# Reshaping a nanobody against a Pseudomonas repeat protein

The starting design is a nanobody set against a mostly helical patch on a tetratricopeptide repeat protein from Pseudomonas.

Target sequence: SCAAGARAQLTFLRQAADLPDSAELKSRLAADAGDDEAAYQLAVQQLARQQYEAALDGLLKLFLRNRGYQDDLPRKTLVQVFDLLGNDHPLVTAYRRKLYQALY

Starting nanobody: EVQLQASGGGLVQPGGSLRLSCAASGIILPDYFLSWYRQAPGKQREVVATIIGGGNIKYQDSVEGRFTISRDMAKNTVYLQMNSLKPEDTAVYFCNATPLRDISVDYWGQGTQVTVSS

Predicted starting complex, target first:
């Protein structure tokens, strides 16, 4: 719903304010593609800027690599983004399909 | 309708082995992420092993080489073979199923206690 989506977007904005900037996080990932913290924090920075496709891509990769990162945080965040965008949004449809394809 | 029933825990000496079982009903195993989690006293719950629809497997670094996740489609059961057990492996172990088609849904089995102690 609109209220749930607005709360999710505000949450991402608040989280991003305390994180390293995107350039620093991208540099960390270039040095270590398995840096789960940097991967997640970059996704939060992207969500704060409404760069949803980039964030979903990073979250999907993190979920598939380490689903248990911080008590299933990648999955929980993917669900928050899907709820924010709505089930009819083309990105939600696309990324649900990508999850299905990655498992087969 | 979905039920996961974990069993096979117990007390074992260091270096010993245990096999955990998770009998599933109401699901078709390849349609799910199937995971074992564990939670030691005072610690955050953590994923130990996951097997997914196409058979791809992931392990936590600390258990790789010692633990083996598998599934038996005929018995609709997920297993965790735990070898070379260490005191650090002491925890309550849980099986988990997350549907591929709707990752907002999460099914948990009852915990089974594993204690590694001399």
């Amino acid at each position: 719903s609109c209220a749930a989506g607005a709360r999710a977007q505000l949450t991402f904005l608040r989280q991003a304010a305390d994180l390293p900037d995107s350039a620093e996080l991208k540099s960390r990932l270039a040095a270590d593609a398995g840096d789960d913290e940097a991967a997640y924090q970059l996704a939060v920075q992207q969500l704060a800027r409404q760069q949803y496709e980039a964030a979903l891509d990073g979250l999907l990769k993190l979920f598939l690599r380490n689903r248990g990162y911080q008590d299933d945080l990648p999955r929980k965040t993917l669900v928050q983004v899907f709820d924010l965008l709505g089930n009819d949004h083309p990105l939600v449809t696309a990324y649900r399909r990508k999850l299905y394809q990655a498992l087969y | 309708e979905v039920q996961l029933q974990a069993s096979g825990g117990g007390l074992v000496q260091p270096g010993g082995s245990l096999r955990l079982s998770c009998a599933a009903s109401g699901i078709i195993l390849p349609d799910y992420f199937l995971s074992w989690y564990r939670q030691a006293p005072g610690k955050q719950r953590e994923v130990v092993a996951t097997i997914i629809g196409g058979g791809n497997i992931k392990y936590q670094d600390s258990v790789e080489g010692r633990f083996t996740i598998s599934r038996d489609m005929a018995k609709n059961t997920v297993y965790l073979q735990m070898n070379s057990l260490k005191p650090e492996d002491t925890a309550v172990y849980f099986c988990n199923a997350t549907p591929l088609r709707d990752i907002s849904v999460d099914y948990w089995g009852q915990g089974t206690q594993v204690t590694v102690s001399s």

Numbering runs sequentially along each chain, with no antibody scheme. All structures and binding outcomes here come from computer prediction, not experiment.

In the binder's CDR3 loop, Ile103 nestles against the target's Arg75, Leu78, Val79 and Leu99. Phe33 in CDR1 and Ile52 in CDR2 rest on the target's Leu103, while framework Tyr37 hydrogen-bonds to the target's Arg67 and Asp72. Each round modifies the best design so far and is compared with it. Substitutions are always in the binder.

## Round 1

Q: With tyrosine in place of Leu100 and aspartate in place of Ile103, is the nanobody a poorer binder?

A: Yes, it is predicted to be far poorer, with no reliable pose. Leu100 normally lies against the target's Leu103 and Tyr104, and Ile103 fills a largely hydrophobic patch. Burying aspartate's charge there is probably costly, though the bulkier tyrosine may contribute.

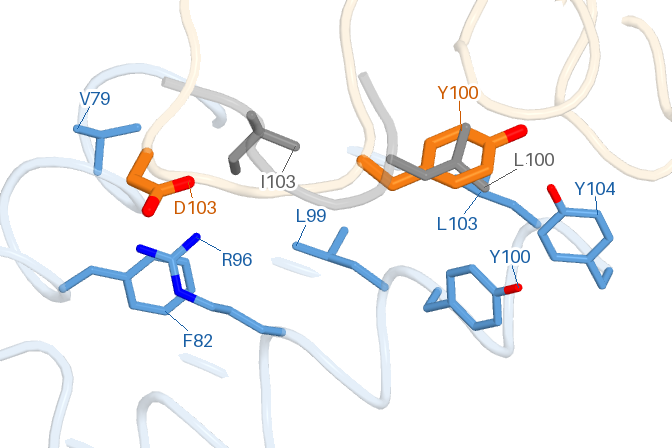
Aspartate at 103 and tyrosine at 100, overlaid on the earlier pose near target Val79, Leu99 and Leu103, with old side chains gray, new ones orange and target residues blue. Dashes in these pictures mark polar contacts in a single prediction; the text goes by what most predictions agree on, which may be fewer bonds.

## Round 2

Q: Would phenylalanine in place of Gly53 and isoleucine in place of Asp106 disrupt binding?

A: Yes, predicted binding is severely disrupted, and no convincing complex forms. Gly53 grazes the target's Leu103, where a ring may not fit. Asp106 forms a salt bridge with the target's Arg75 but also sits near its like-charged Asp72, so the value of that charge is unclear.

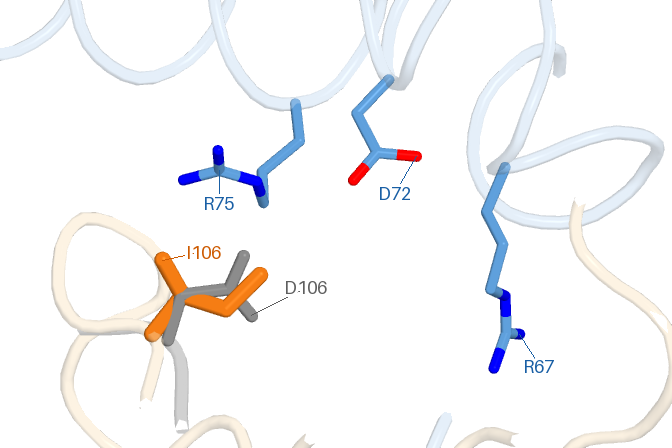
Isoleucine in place of Asp106, with target Arg67, Asp72 and Arg75.

## Round 3

Q: How does binding shift, if at all, with arginine in place of Ser35 and histidine in place of Asp102?

A: It shifts sharply downward in the prediction, leaving the pose uncertain. The original residues only brush the target, Ser35 at Arg67 and Asp102 at Arg96. A long, positive side chain beside the target's Arg67 could bring both crowding and repulsion.

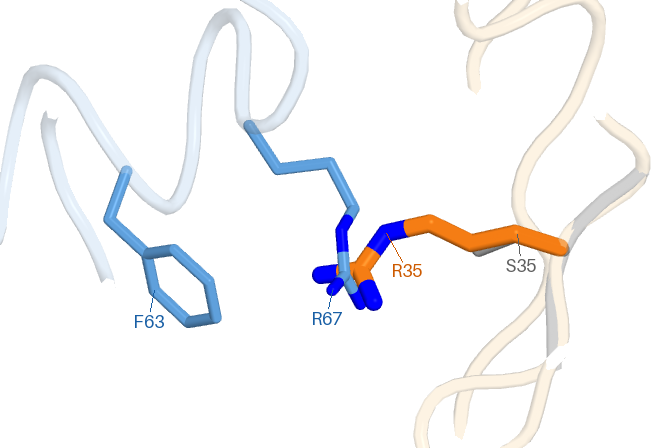
Arginine in place of Ser35, overlaid on the earlier pose near target Phe63 and Arg67.

## Round 4

Q: Do tyrosine in place of Pro30 and glutamate in place of Asn96 reduce affinity?

A: Yes, predicted affinity falls steeply, and the binder has no dependable placement. Pro30 hydrogen-bonds through its backbone to the target's Tyr104, and losing its rigidity may reshape CDR1. Asn96 sits just within reach of the target's Arg67, but offering an opposite charge does not rescue the pair.

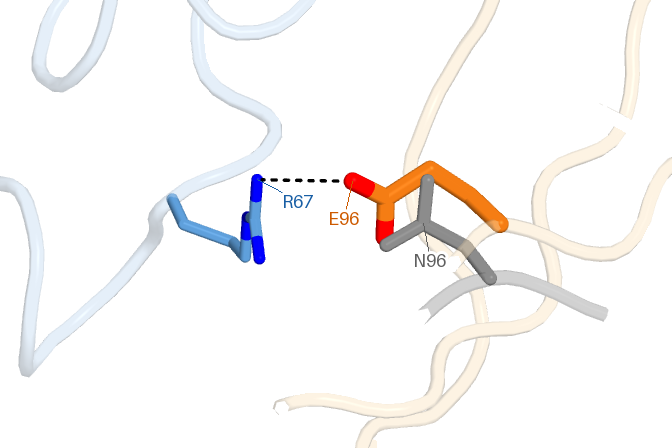
Glutamate in place of Asn96, with target Arg67.

## Round 5

Q: Would leucine in place of Thr98 and threonine in place of Asp106 be expected to raise or lower binding?

A: Raise it, most likely, and both carry forward. Leu98 trades threonine's hydrogen bond to the target's Arg67 for packing against Phe63, Arg67 and Arg75. Arginine's long carbon stem can make a good partner for leucine. The binder's Ser35 and Asn96 now hydrogen-bond to Arg67, while Thr106 gives up both the salt bridge and the like-charge encounter.

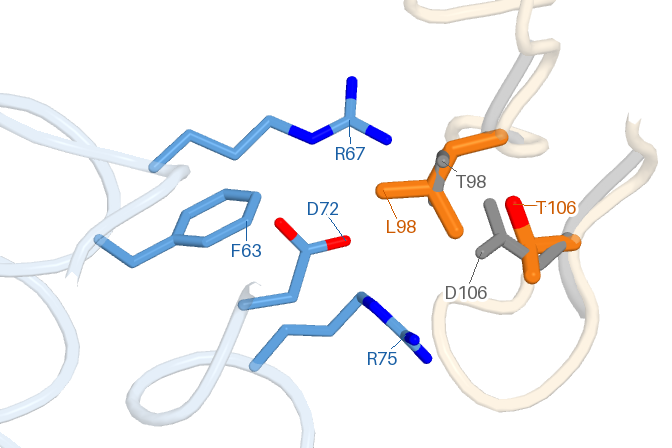
Leucine at 98 and threonine at 106, with target Phe63, Arg67, Asp72 and Arg75.

## Round 6

Q: Is a variant with asparagine in place of Asp31 and valine in place of Ile52 a poorer binder?

A: No, it is predicted to be about equivalent, and neither substitution is kept. Asn31 turns a glancing contact with the target's Tyr104 into a hydrogen bond. The smaller Val52 still rests on the target's Leu103, as isoleucine does.

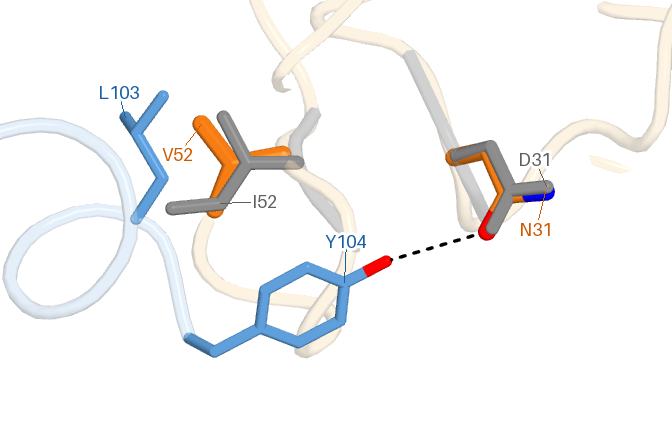
Valine at 52 and asparagine at 31, with target Leu103 and Tyr104.

## Round 7

Q: Would glycine in place of Ser35 and asparagine in place of Gly54 disrupt binding?

A: No, modelled binding looks undisturbed, and the best design so far stands. Ser35's hydrogen bond to the target's Arg67 disappears, but the backbone of the binder's Phe33 picks one up, perhaps compensating. Asn54, like glycine, only skims the target's Leu103 and Tyr104.

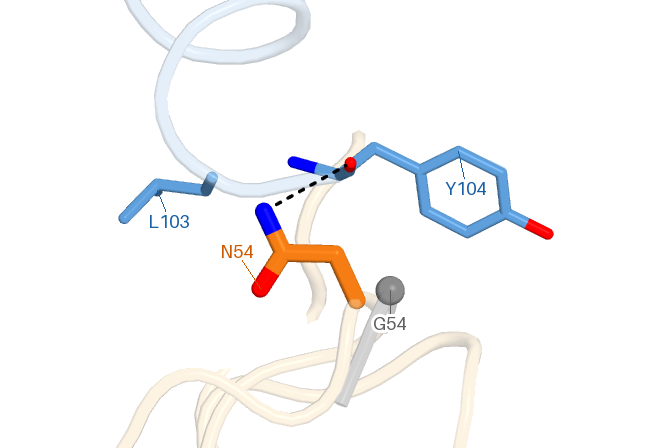
Asparagine in place of Gly54, with target Leu103 and Tyr104.

## Round 8

Q: How does binding shift with isoleucine in place of Asn56 and aspartate in place of Thr106?

A: It hardly shifts in the prediction, so neither is retained. Ile56 gains only a faint contact with the target's Ala102. Asp106 restores the salt bridge to the target's Arg75 along with the unfavorable proximity to Asp72, and these may cancel. That hints that Leu98 matters more in round 5, though no variant tests it alone.

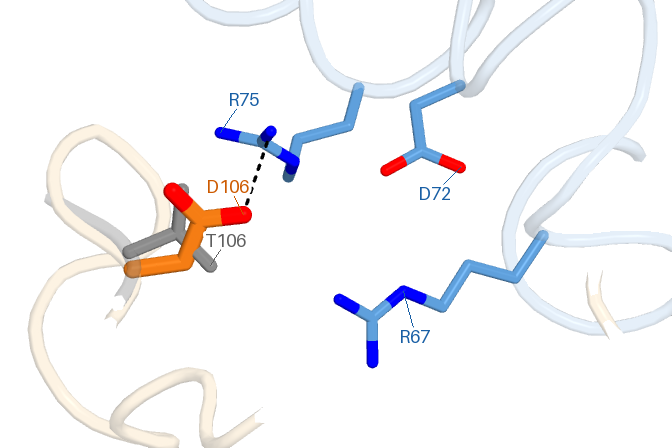
Aspartate in place of Thr106, with target Arg67, Asp72 and Arg75.

## Round 9

Q: Do leucine in place of Lys58 and glutamate in place of Leu98 reduce affinity?

A: Yes, computed affinity drops dramatically, with no trustworthy pose. Glutamate might seem suited to the target's Arg67 and Arg75, but it probably buries a charge where leucine packs against Phe63. Replacing Lys58, which leans on the target's Arg65, could also hurt.

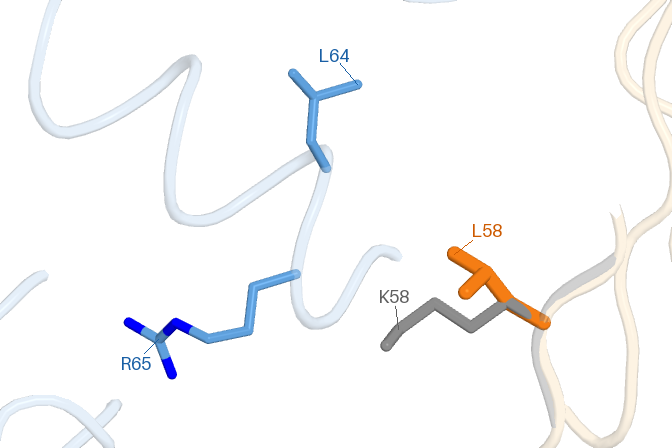
Leucine in place of Lys58, overlaid on the earlier pose near target Leu64 and Arg65.

## Round 10

Q: Should threonine in place of Ile57 and isoleucine in place of Leu100 raise or lower binding?

A: Raise it, the prediction says, and both join the best design so far. Position 57 has no lasting target contact either way. The side chain at 100 moves from the target's Leu103 and Tyr104 onto its Tyr100. Isoleucine's branching may fit better, although an indirect effect of Thr57 remains possible.

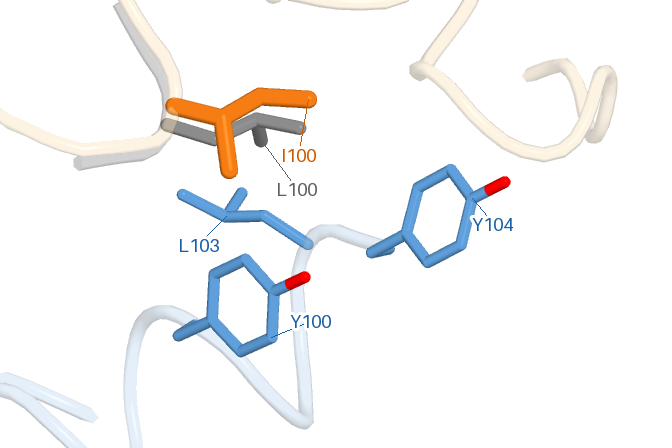
Isoleucine in place of Leu100, with target Tyr100, Leu103 and Tyr104.

## Round 11

Q: With arginine in place of Phe33 and valine in place of Arg101, is this a poorer binder?

A: Yes, much poorer by prediction, and the pose becomes unreliable. Phe33 covers the target's Phe63 and Leu103, a greasy surface ill suited to a charge. Valine, meanwhile, cannot reproduce Arg101's hydrogen bond to the target's Tyr100. Either change could be responsible.

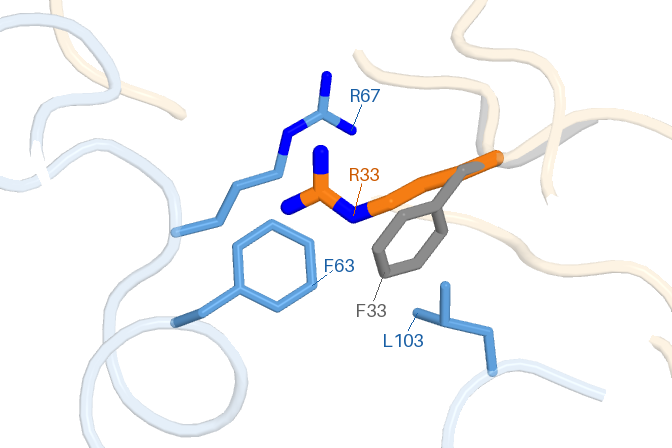
Arginine in place of Phe33, overlaid on the earlier pose near target Phe63, Arg67 and Leu103.

## Round 12

Q: Would leucine in place of Gly53 and glutamine in place of Thr106 disrupt binding?

A: Yes, predicted binding weakens. Both residues go from slight contact to something firmer: Leu53 presses on the target's Leu103 and Tyr104, and Gln106 hydrogen-bonds to its Arg67. However, the binder's Arg101 stops packing on the target's Tyr100, so the new contacts may come at the expense of overall fit.

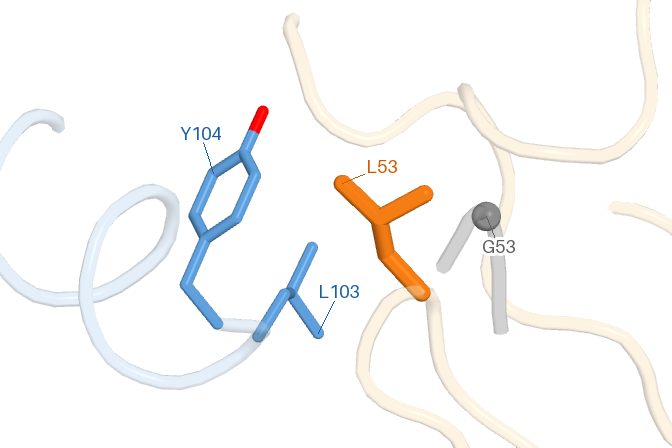
Leucine in place of Gly53, with target Leu103 and Tyr104.

## Round 13

Q: Which way does binding shift with histidine in place of Arg101 and leucine in place of Ile103?

A: Downward, according to the model. His101 loses arginine's hold on the target's Tyr100. The binder's Leu103 keeps the backbone hydrogen bond to the target's Arg75 but no longer packs against Leu78 or Val79, suggesting that shape matters as well as hydrophobicity. The binder's Arg45 also loses a salt bridge to the target's Asp71.

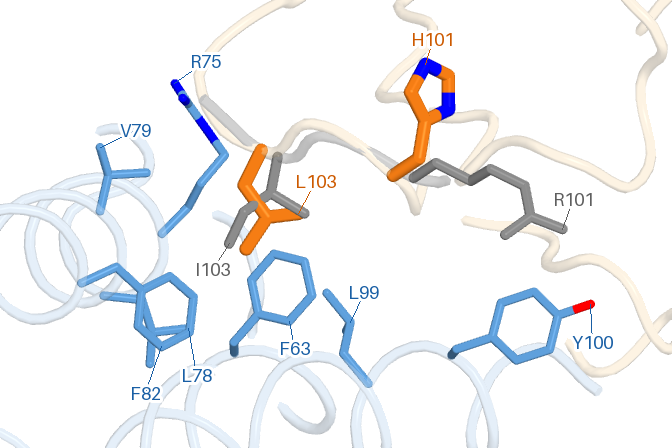
Leucine at 103 and histidine at 101, with target Arg75, Leu78, Val79, Leu99 and Tyr100.

## Round 14

Q: Do alanine in place of Gly54 and arginine in place of Ile103 reduce affinity?

A: Yes, predicted affinity plunges, and no credible complex emerges. Gly54 only grazes the target's Tyr104, and the position tolerates asparagine in round 7. Suspicion therefore falls on the arginine, which brings charge into a hydrophobic patch beside the target's own Arg75.

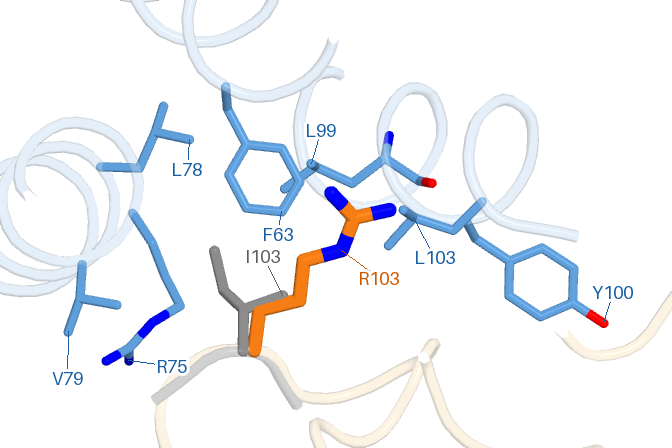
Arginine in place of Ile103, overlaid on the earlier pose near target Arg75, Leu78, Val79 and Leu99.

## Round 15

Q: Would leucine in place of Ile52 be expected to raise or lower binding?

A: Raise it, most likely, and this lone substitution is kept. Leu52 still packs on the target's Leu103, but the binder's Gly53 and Gly54 now form backbone-to-backbone hydrogen bonds with the target's Leu103 and Tyr104. The binder's Lys58 also bonds to the backbone of the target's Leu64, while its Val47 leaves the target's Gly68. Leucine seems to let CDR2 settle more snugly.

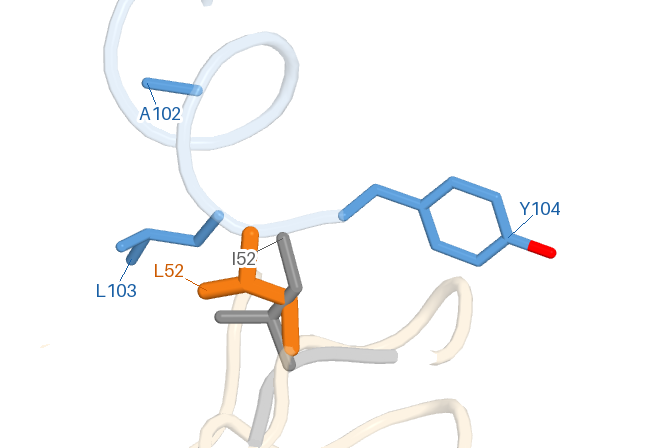
Leucine in place of Ile52, with target Ala102, Leu103 and Tyr104.

## Round 16

Q: Do leucine in place of Phe33 and tyrosine in place of Pro99 make a poorer binder?

A: No, they are predicted to make a better one, and both carry forward. Leu33 keeps phenylalanine's packing on the target's Arg67 and Leu103 but loses Phe63. Neither proline nor tyrosine at 99 touches the target consistently. The contacts do not explain this gain.

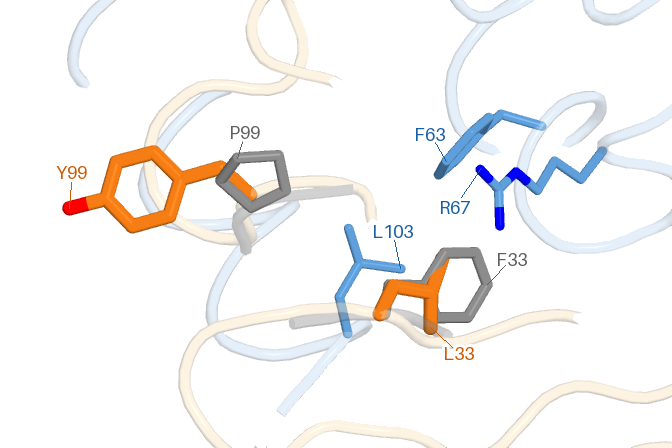
Leucine at 33 and tyrosine at 99, with target Phe63, Arg67 and Leu103.

## Round 17

Q: Would serine in place of Gly54 and phenylalanine in place of Leu98 disrupt binding?

A: Yes, modelled binding declines. Ser54 adds packing and a hydrogen bond at the target's Tyr104, and Phe98 extends leucine's reach to the target's Leu103. Around the target's Arg67, though, the binder's Leu33 and Tyr37 lose packing, and a hydrogen bond passes from Asn96 to Thr50. The larger ring may unsettle that cluster.

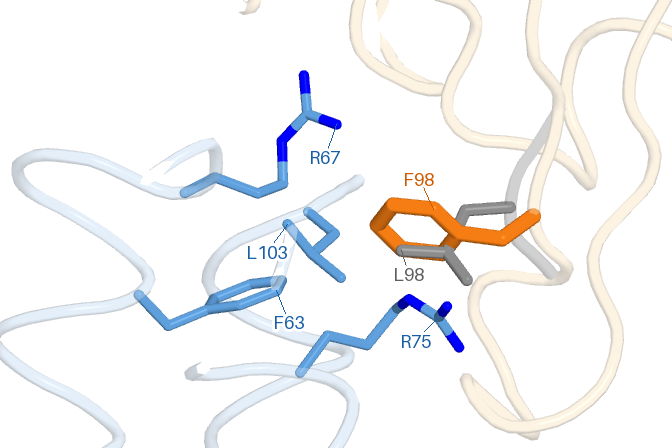
Phenylalanine in place of Leu98, with target Phe63, Arg67, Arg75 and Leu103.

## Round 18

Q: How does binding shift with threonine in place of Gly53 and valine in place of Ser104?

A: Predicted binding shifts far downward, without a settled pose. Gly53 bonds to the backbone of the target's Leu103, and threonine may not allow the same loop shape. Valine could also crowd the spot where Ser104 meets the target's Val79.

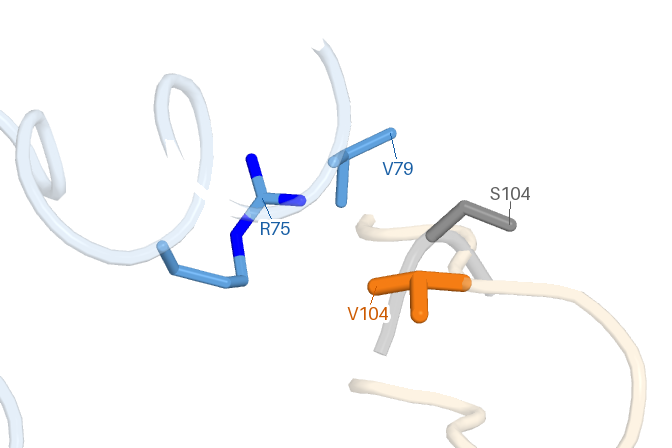
Valine in place of Ser104, with target Arg75 and Val79.

## What this target wants

The best design overall comes from round 16 and carries Leu33, Leu52, Thr57, Leu98, Tyr99, Ile100 and Thr106. It is predicted to bind far better than the start, with a confidently modelled interface.

Final sequence: EVQLQASGGGLVQPGGSLRLSCAASGIILPDYLLSWYRQAPGKQREVVATILGGGNTKYQDSVEGRFTISRDMAKNTVYLQMNSLKPEDTAVYFCNALYIRDISVTYWGQGTQVTVSS

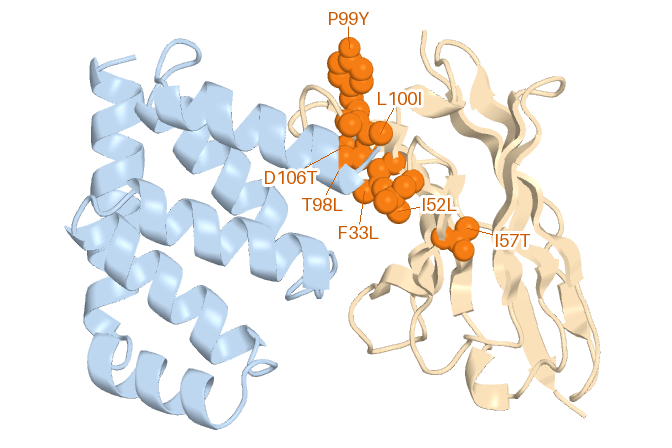
The whole final complex, with the target pale blue, the binder pale orange and side chains that differ from the start as orange spheres.

The predictions favor medium-sized aliphatic side chains at the heart of the binder's interface. Ile103 covers the target's Arg75, Leu78, Val79, Phe82 and Leu99, and Leu98 meets its Phe63, Arg67 and Arg75. Leu33, Leu52 and Ile100 gather around the target's Leu103. Shape counts, with leucine preferred to isoleucine at 52 and apparently the reverse at 100 and 103.

Around this core, the predictions favor neutral hydrogen-bonding partners for the target's Arg67, supplied by Ser35, Tyr37 and Asn96. They also favor keeping the binder's Arg101 against the target's Tyr100, and glycine at binder position 53, whose backbone pairs with the target's.

The choices to avoid appear to be charges at binder positions 33, 35, 96, 98 and 103, any added bulk at 53, and large rings at 98 or 100. Each was tried alongside another substitution, so these warnings remain inferences.